# Varying a nanobody against a Schistosoma DUF6451 protein

The target, a DUF6451 domain-containing protein from Schistosoma: MENVEKFTYLGSIIDEQGGSDADVKARIGKARTAFLQLKNIWNSKQLSTNIKVRIFNTNVKAVLLYGAETWRTTTTTIKKVQVFINSCLRKILNIHWPDTISNSLLWERTNQLPAEEEIRKR

The starting nanobody (VHH): QWQLVESGGGLVQAGGSLRLSCTASGFLSRIDYMGWYRQTAGNEREWVAFIGNDGWTYYADSVKGRFTISRDNAKNTVYLQMNSLKPEDTAVYYCAAIVLRGRPRFHWGQGTPVTVSS

Predicted starting complex, target first:
Amino acid sequence: MENVEKFTYLGSIIDEQGGSDADVKARIGKARTAFLQLKNIWNSKQLSTNIKVRIFNTNVKAVLLYGAETWRTTTTTIKKVQVFINSCLRKILNIHWPDTISNSLLWERTNQLPAEEEIRKR
Amino acid sequence: QWQLVESGGGLVQAGGSLRLSCTASGFLSRIDYMGWYRQTAGNEREWVAFIGNDGWTYYADSVKGRFTISRDNAKNTVYLQMNSLKPEDTAVYYCAAIVLRGRPRFHWGQGTPVTVSS
Repeated sequence: MENVEKFTYLGSIIDEQGGSDADVKARIGKARTAFLQLKNIWNSKQLSTNIKVRIFNTNVKAVLLYGAETWRTTTTTIKKVQVFINSCLRKILNIHWPDTISNSLLWERTNQLPAEEEIRKR
Repeated sequence: QWQLVESGGGLVQAGGSLRLSCTASGFLSRIDYMGWYRQTAGNEREWVAFIGNDGWTYYADSVKGRFTISRDNAKNTVYLQMNSLKPEDTAVYYCAAIVLRGRPRFHWGQGTPVTVSS
């Protein structure tokens, strides 16, 4: 049974729990800002998808996953990160509703691993 | 003002080699990617090769195994070693630079012509 609530001064325990959630939210926010700042890159018709994905990995995903080895790897945390990554990749591939592809095909076309695997490798 | 200055183009016989170089100057931010694209008489542009400041490379399928890109980050210079040249490689070759810091921008030079005769 994990669910041990640590109450040593609430600050440290809440910080650990809230810190991971807050860290993930802050990382997603920073990564989203980085992604938006590169809008001209994603919208370029002169750059190949392979180059765009490389730029995404080094300038957005790296910001997103900085310090991820210290996160609590809950299902909710992993899903939030994966949803953000998938959203960015679909924009890079210019895929919009109602045109959709599976996550598996998305990752194949962009040479990506699932977020859970990338976090665990760190 | 930034500059991208290409050199090394010229006339060469099929099967021959050329080495292109491109030096970037006047960039206030680090150049994240440098590389080459080419444009043939048919007006199609083709990305040939790119290299990141960390050594990551990308090659078009049409040149893999024949062309090698390299980079000297200290000199902001990129090189394209072109071996086993074919008449189909005849094009104007453009140096390209991608700056991602600050306001992300894509830059290209004036071009250097390469002609491969049969």

The target's site comprised two helical stretches, Gln37 to Ile41 and Asn50 to Asn59, and a connecting loop carrying Ser44, Gln46, Leu47 and Ser48. The nanobody's CDR1 and CDR2 loops faced the second helix, CDR3 reached across to the first, and framework residues met the connecting loop. Numbering runs sequentially along each chain rather than following an antibody scheme.

All structures and binding effects here were computed, not measured. Each design was made from the running best and compared with it.

## Design 1: Phe50→Thr + Leu100→Phe

Phe50→Thr + Leu100→Phe came out far behind the starting nanobody in the prediction. Phe50 in CDR2 had rested against target Ile51, and Leu100 in CDR3 against target Ile41 and Ile55. The variant could not be placed reliably. Lost hydrophobic surface at 50 or crowding at 100 might have been responsible, but the pair left them unseparated.

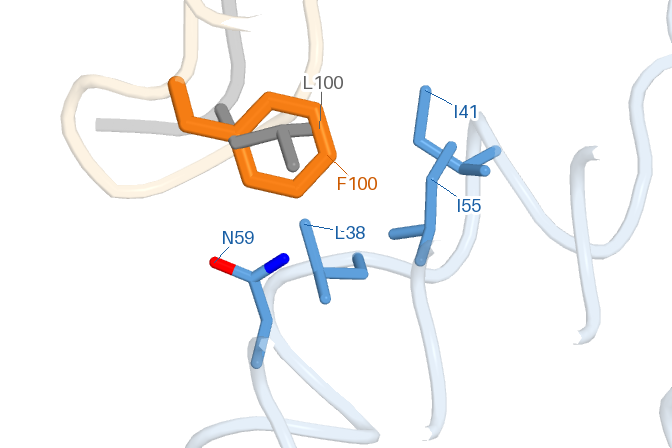
Leu100→Phe overlaid on the earlier pose, with the old side chain gray, the new one orange, and target Leu38, Ile41, Ile55 and Asn59 blue. Only one of the repeated predictions is pictured each time, with dashes for its possible hydrogen bonds; the text goes by what most predictions agree on, which may be fewer bonds.

## Design 2: Pro104→Leu

With Pro104→Leu in CDR3, the nanobody fell far behind in the prediction. Proline had lain against target Gln37 and Leu38, and no dependable arrangement emerged with leucine. The larger side chain may have been hard to accommodate beside that helix.

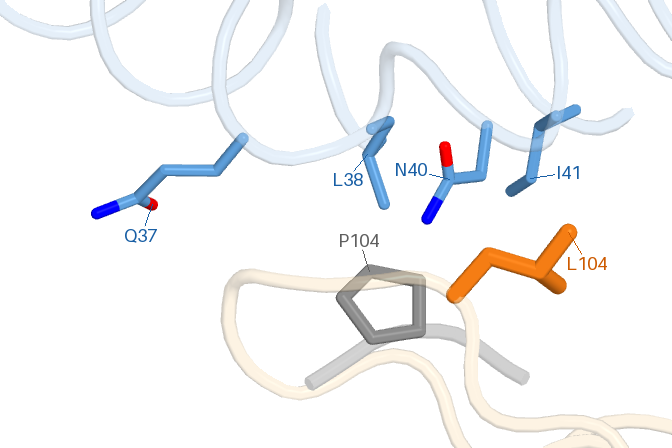
Pro104→Leu beside target Gln37, Leu38, Asn40 and Ile41.

## Design 3: Phe50→Leu

The prediction put Phe50→Leu behind the running best. The CDR2 ring had covered target Ile51, whereas leucine's position was uncertain. Since leucine is also hydrophobic, the ring's size or flat shape probably mattered.

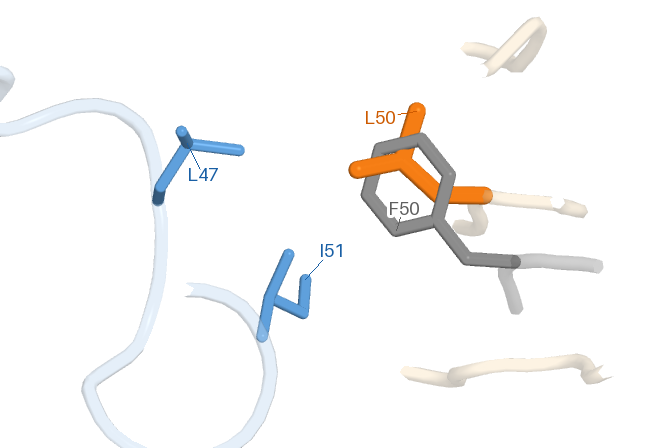
Phe50→Leu with target Leu47 and Ile51.

## Design 4: Trp56→Tyr + Pro104→Gly

Trp56→Tyr + Pro104→Gly came out about level in the prediction and was not kept. In CDR2, tyrosine retained tryptophan's contact with target Arg54 but lost Ile51. In CDR3, glycine gave up proline's packing and only grazed target Leu38, Asn40 and Ile41.

Elsewhere, binder Tyr37 gained a hydrogen bond to the backbone of target Gln46, and binder Tyr58 replaced Tyr33 against target Arg54. Gains and losses may have cancelled.

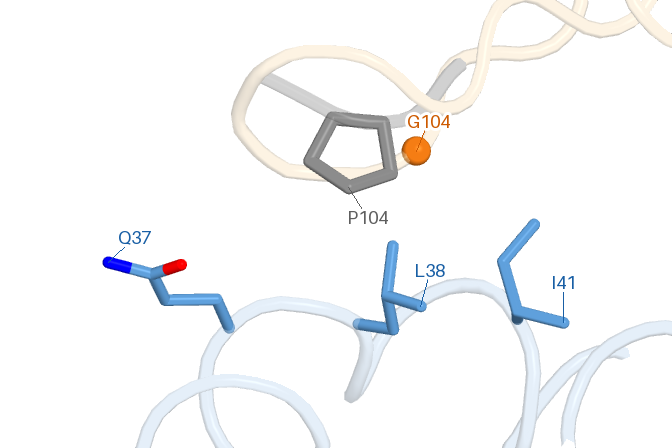
Pro104→Gly near target Gln37, Leu38 and Ile41.

## Design 5: Tyr33→Ile

Tyr33→Ile in CDR1 finished behind in the prediction. Tyrosine had leaned on target Arg54 and Ile55 while hydrogen-bonding to Thr58. The new contacts were unresolved, but isoleucine has neither the reach nor the hydroxyl to do both jobs, a plausible reason for the setback.

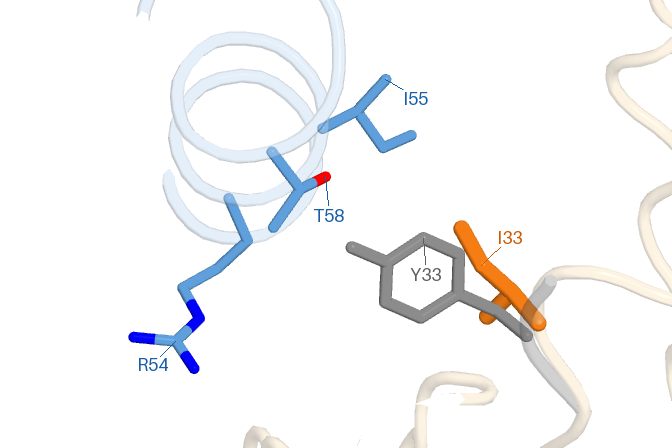
Tyr33→Ile facing target Arg54, Ile55 and Thr58.

## Design 6: Trp56→Tyr

On its own, Trp56→Tyr came out behind in the prediction. Tryptophan's broad ring had spanned target Ile51 and Arg54, and the smaller ring yielded no trustworthy placement. Because the same change had been level when paired with Pro104→Gly, the glycine probably offset its cost in design 4.

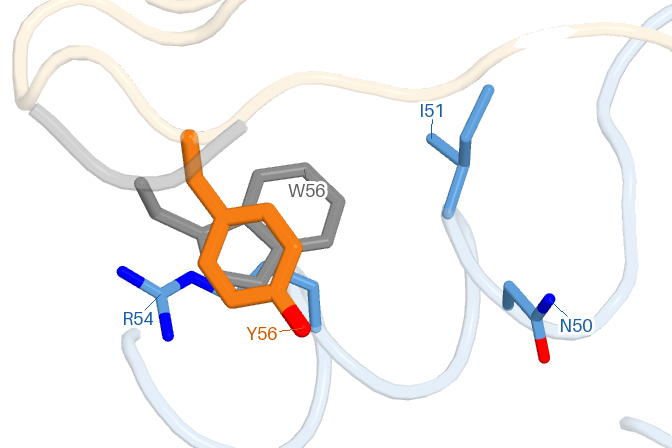
Trp56→Tyr alongside target Asn50, Ile51 and Arg54.

## Design 7: Asp54→Thr

Asp54→Thr left the nanobody behind in the prediction. This CDR2 aspartate had formed a salt bridge with target Arg54. The variant's geometry was uncertain, but neutral threonine cannot supply that charge pairing, which likely contributed.

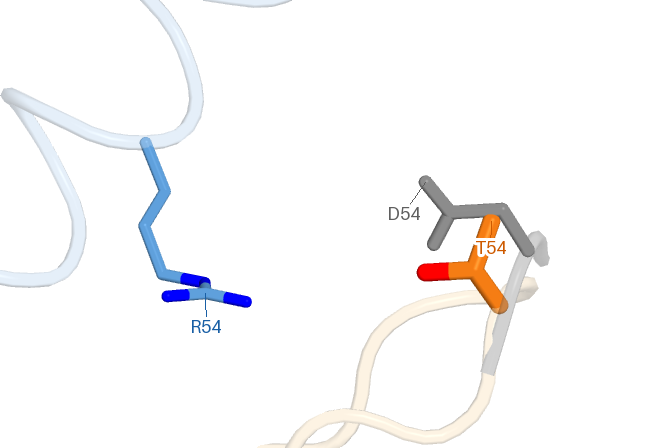
Binder Asp54→Thr opposite target Arg54.

## Design 8: Tyr33→Arg + Phe106→Glu

Together, Tyr33→Arg + Phe106→Glu came out behind in the prediction. Binder Tyr33 had engaged target Arg54, Ile55 and Thr58, while Phe106 in CDR3 had covered target Gln46 and Leu47. No reliable complex emerged. A positive charge beside target Arg54 might have been repelled, though neither change could be blamed individually.

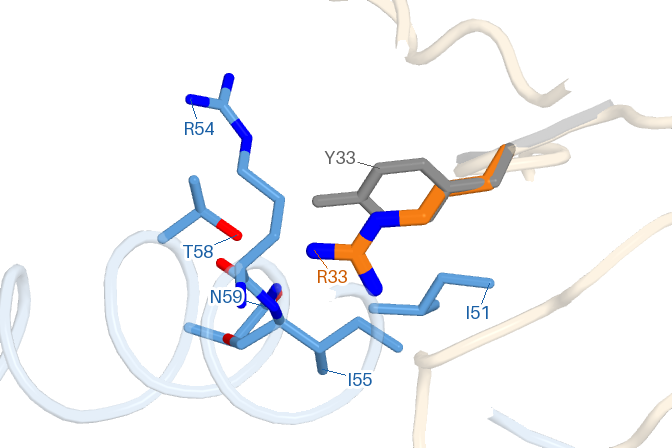
Tyr33→Arg overlaid on the earlier pose, among target Ile51, Arg54, Ile55, Thr58 and Asn59.

## Design 9: Ile98→Asp

The prediction placed Ile98→Asp behind the running best, still the starting nanobody. This CDR3 isoleucine had touched target Leu47, and aspartate's contacts could not be established. Burying a charge against a hydrophobic surface strips away its water without offering a partner, which may explain the result.

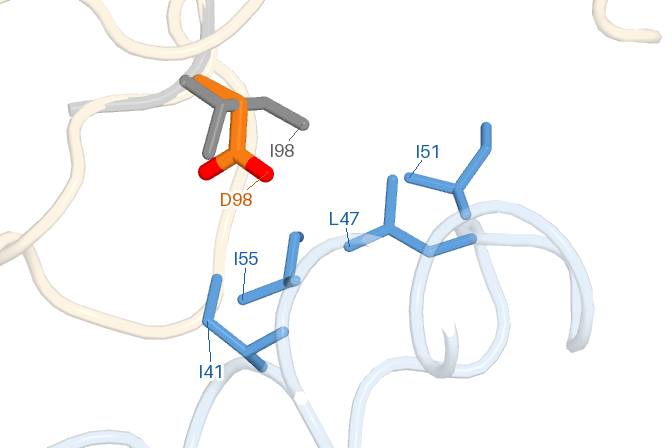
Ile98→Asp overlaid on the earlier pose, with target Ile41, Leu47, Ile51 and Ile55.

## Design 10: Phe106→Ser

Phe106→Ser came out ahead in the prediction and became the running best. Serine kept the contact with target Leu47 and dropped the one with Gln46, while the backbone of binder Pro104 gained a hydrogen bond to target Asn40. Removing the bulky ring may have let CDR3 settle more comfortably.

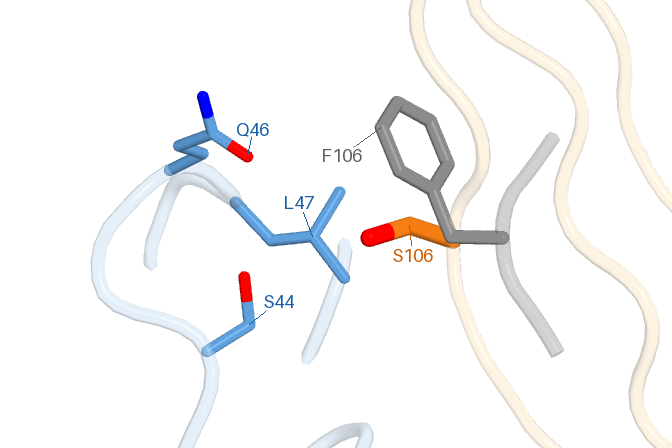
Phe106→Ser next to target Ser44, Gln46 and Leu47.

## Design 11: Pro104→Gly + Ser106→Glu

Pro104→Gly + Ser106→Glu moved ahead of design 10 in the prediction, and both changes were carried forward. Glycine shed proline's contacts, by then with target Leu38 and Ile41, but preserved the backbone hydrogen bond to Asn40. Glutamate stayed against target Leu47 and added a hydrogen bond to Ser44.

Glutamate's carbon stem can lie along a leucine while its tip reaches a polar partner, and glycine's flexibility may have eased that fit. The gain belonged to the pair.

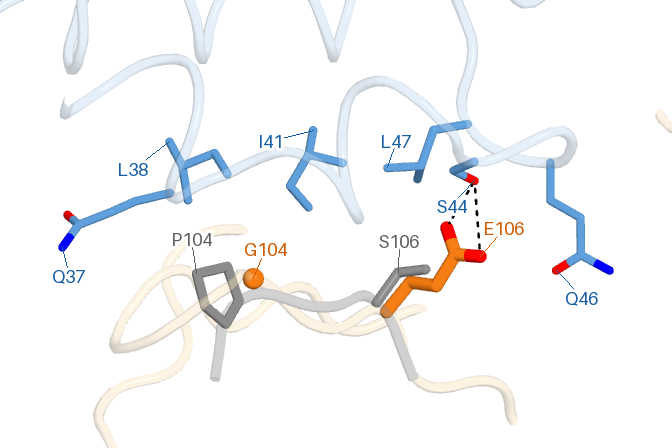
Pro104→Gly + Ser106→Glu with target Gln37, Leu38, Ile41, Ser44, Gln46 and Leu47.

## Design 12: Tyr58→Phe

Tyr58→Phe in CDR2 was roughly even with design 11 in the prediction and was not adopted. The ring still met target Asn50 but lost its hydrogen bond to it, while binder Trp56 regained contact with target Ile51. The hydroxyl seemed dispensable, or its loss was compensated.

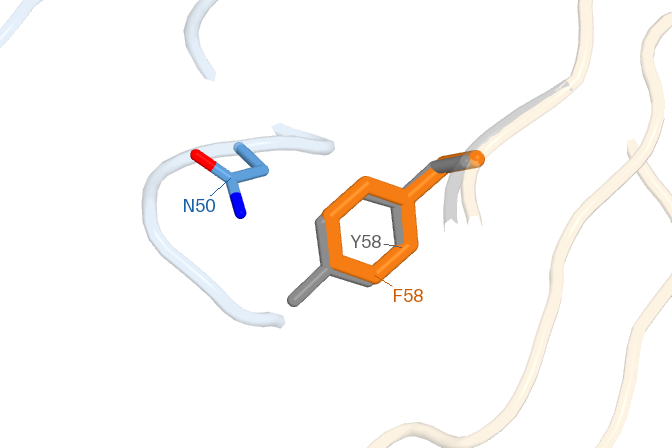
Tyr58→Phe beside target Asn50.

## Design 13: Gly104→Ala + Glu106→Asp

In the prediction, Gly104→Ala + Glu106→Asp came out far behind. Alanine touched target Ile41, but the backbone hydrogen bond to Asn40 disappeared. Aspartate, one carbon shorter than glutamate, merely brushed target Ser44, Gln46 and Leu47. Reduced flexibility, shorter reach or both could have unsettled CDR3.

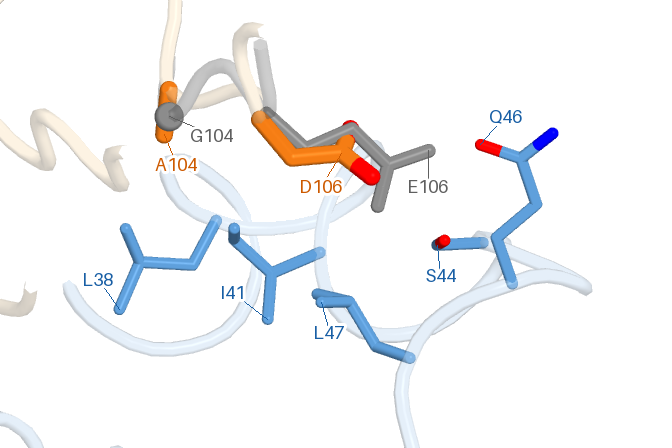
Gly104→Ala + Glu106→Asp near target Leu38, Ile41, Ser44, Gln46 and Leu47.

## Design 14: Asp54→Glu

Asp54→Glu ended up behind in the prediction. The salt bridge to target Arg54 vanished, and glutamate found no consistent partner. With the charge unchanged, the extra length probably put the carboxylate in a less useful place.

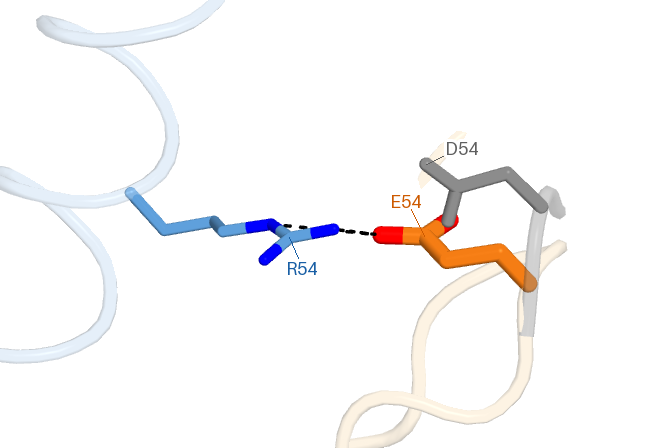
Binder Asp54→Glu opposite target Arg54.

## Design 15: Glu106→Thr

Glu106→Thr dropped the nanobody far behind in the prediction. Glutamate had linked target Ser44 and Leu47, and the threonine variant had no clear docking arrangement. A short, branched side chain may have been unable to reach both. Length alone was an incomplete explanation, since serine had helped here when it replaced phenylalanine alongside Pro104.

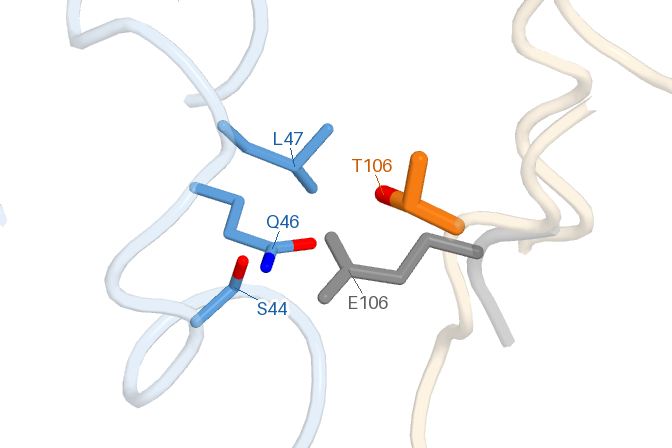
Glu106→Thr overlaid on the earlier pose, by target Ser44, Gln46 and Leu47.

## Design 16: Tyr58→Asp

Tyr58→Asp came out ahead of design 11 in the prediction and was kept. Tyrosine had packed against target Asn50 and hydrogen-bonded to it, whereas aspartate hardly reached it. Meanwhile, binder framework residue Tyr37 settled against target Ser48, hydrogen-bonding to its backbone and side chain. Aspartate's own contacts did not explain the gain, which may have come from a shift in how the nanobody sat.

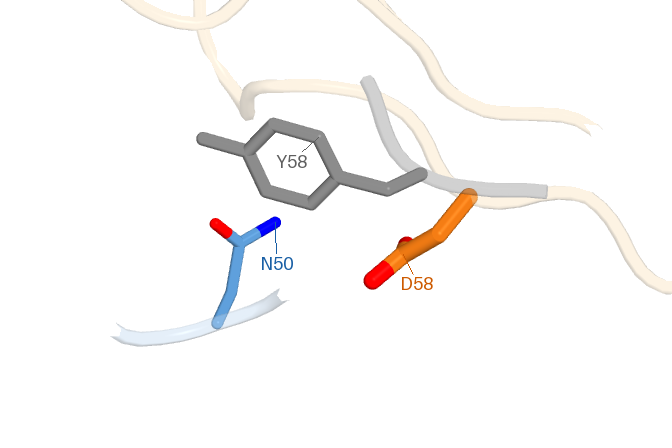
Tyr58→Asp beside target Asn50.

## Tyr58→Asp + Pro104→Gly + Phe106→Glu

Design 16 was the best overall: QWQLVESGGGLVQAGGSLRLSCTASGFLSRIDYMGWYRQTAGNEREWVAFIGNDGWTDYADSVKGRFTISRDNAKNTVYLQMNSLKPEDTAVYYCAAIVLRGRGREHWGQGTPVTVSS

With these changes, it came out far ahead of the starting nanobody in the prediction, and its interface was modelled with confidence.

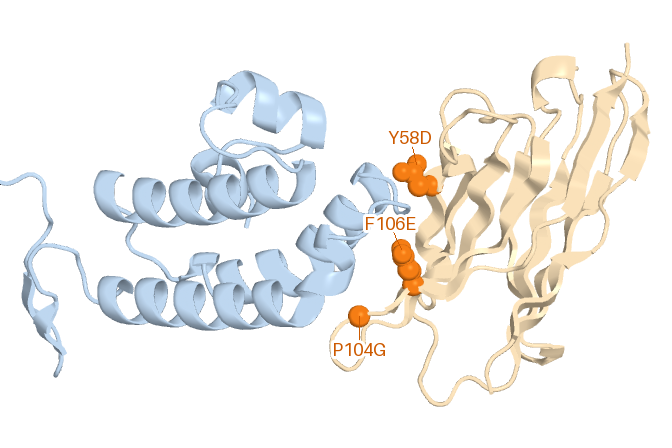
The final complex, with the target pale blue, the binder pale orange and side chains that differ from the start as orange spheres.

## What the predictions favored

Across the target's hydrophobic Ile41, Leu47, Ile51 and Ile55, the predictions favored nonpolar partners: aromatic Phe50 and aliphatic Ile98 and Leu100 on the binder, though Leu100 was never changed alone. Around target Arg54, they favored binder Tyr33, the broad ring of Trp56 and the short acid Asp54.

In CDR3, the preferred combination was Gly104, with its backbone bonded to target Asn40, and Glu106, long enough to span target Ser44 and Leu47. At binder position 58, aspartate was preferred to an aromatic ring. Framework Tyr37, Arg45, Trp47 and Trp108 held the target's connecting loop, but were never varied.

The predictions argued against shrinking the binder's aromatics at 33, 50 and 56, putting an acid at 98, adding bulk at 104, or trading Glu106 for threonine. Even matching charge was not enough at binder position 54, where side-chain length also appeared to matter.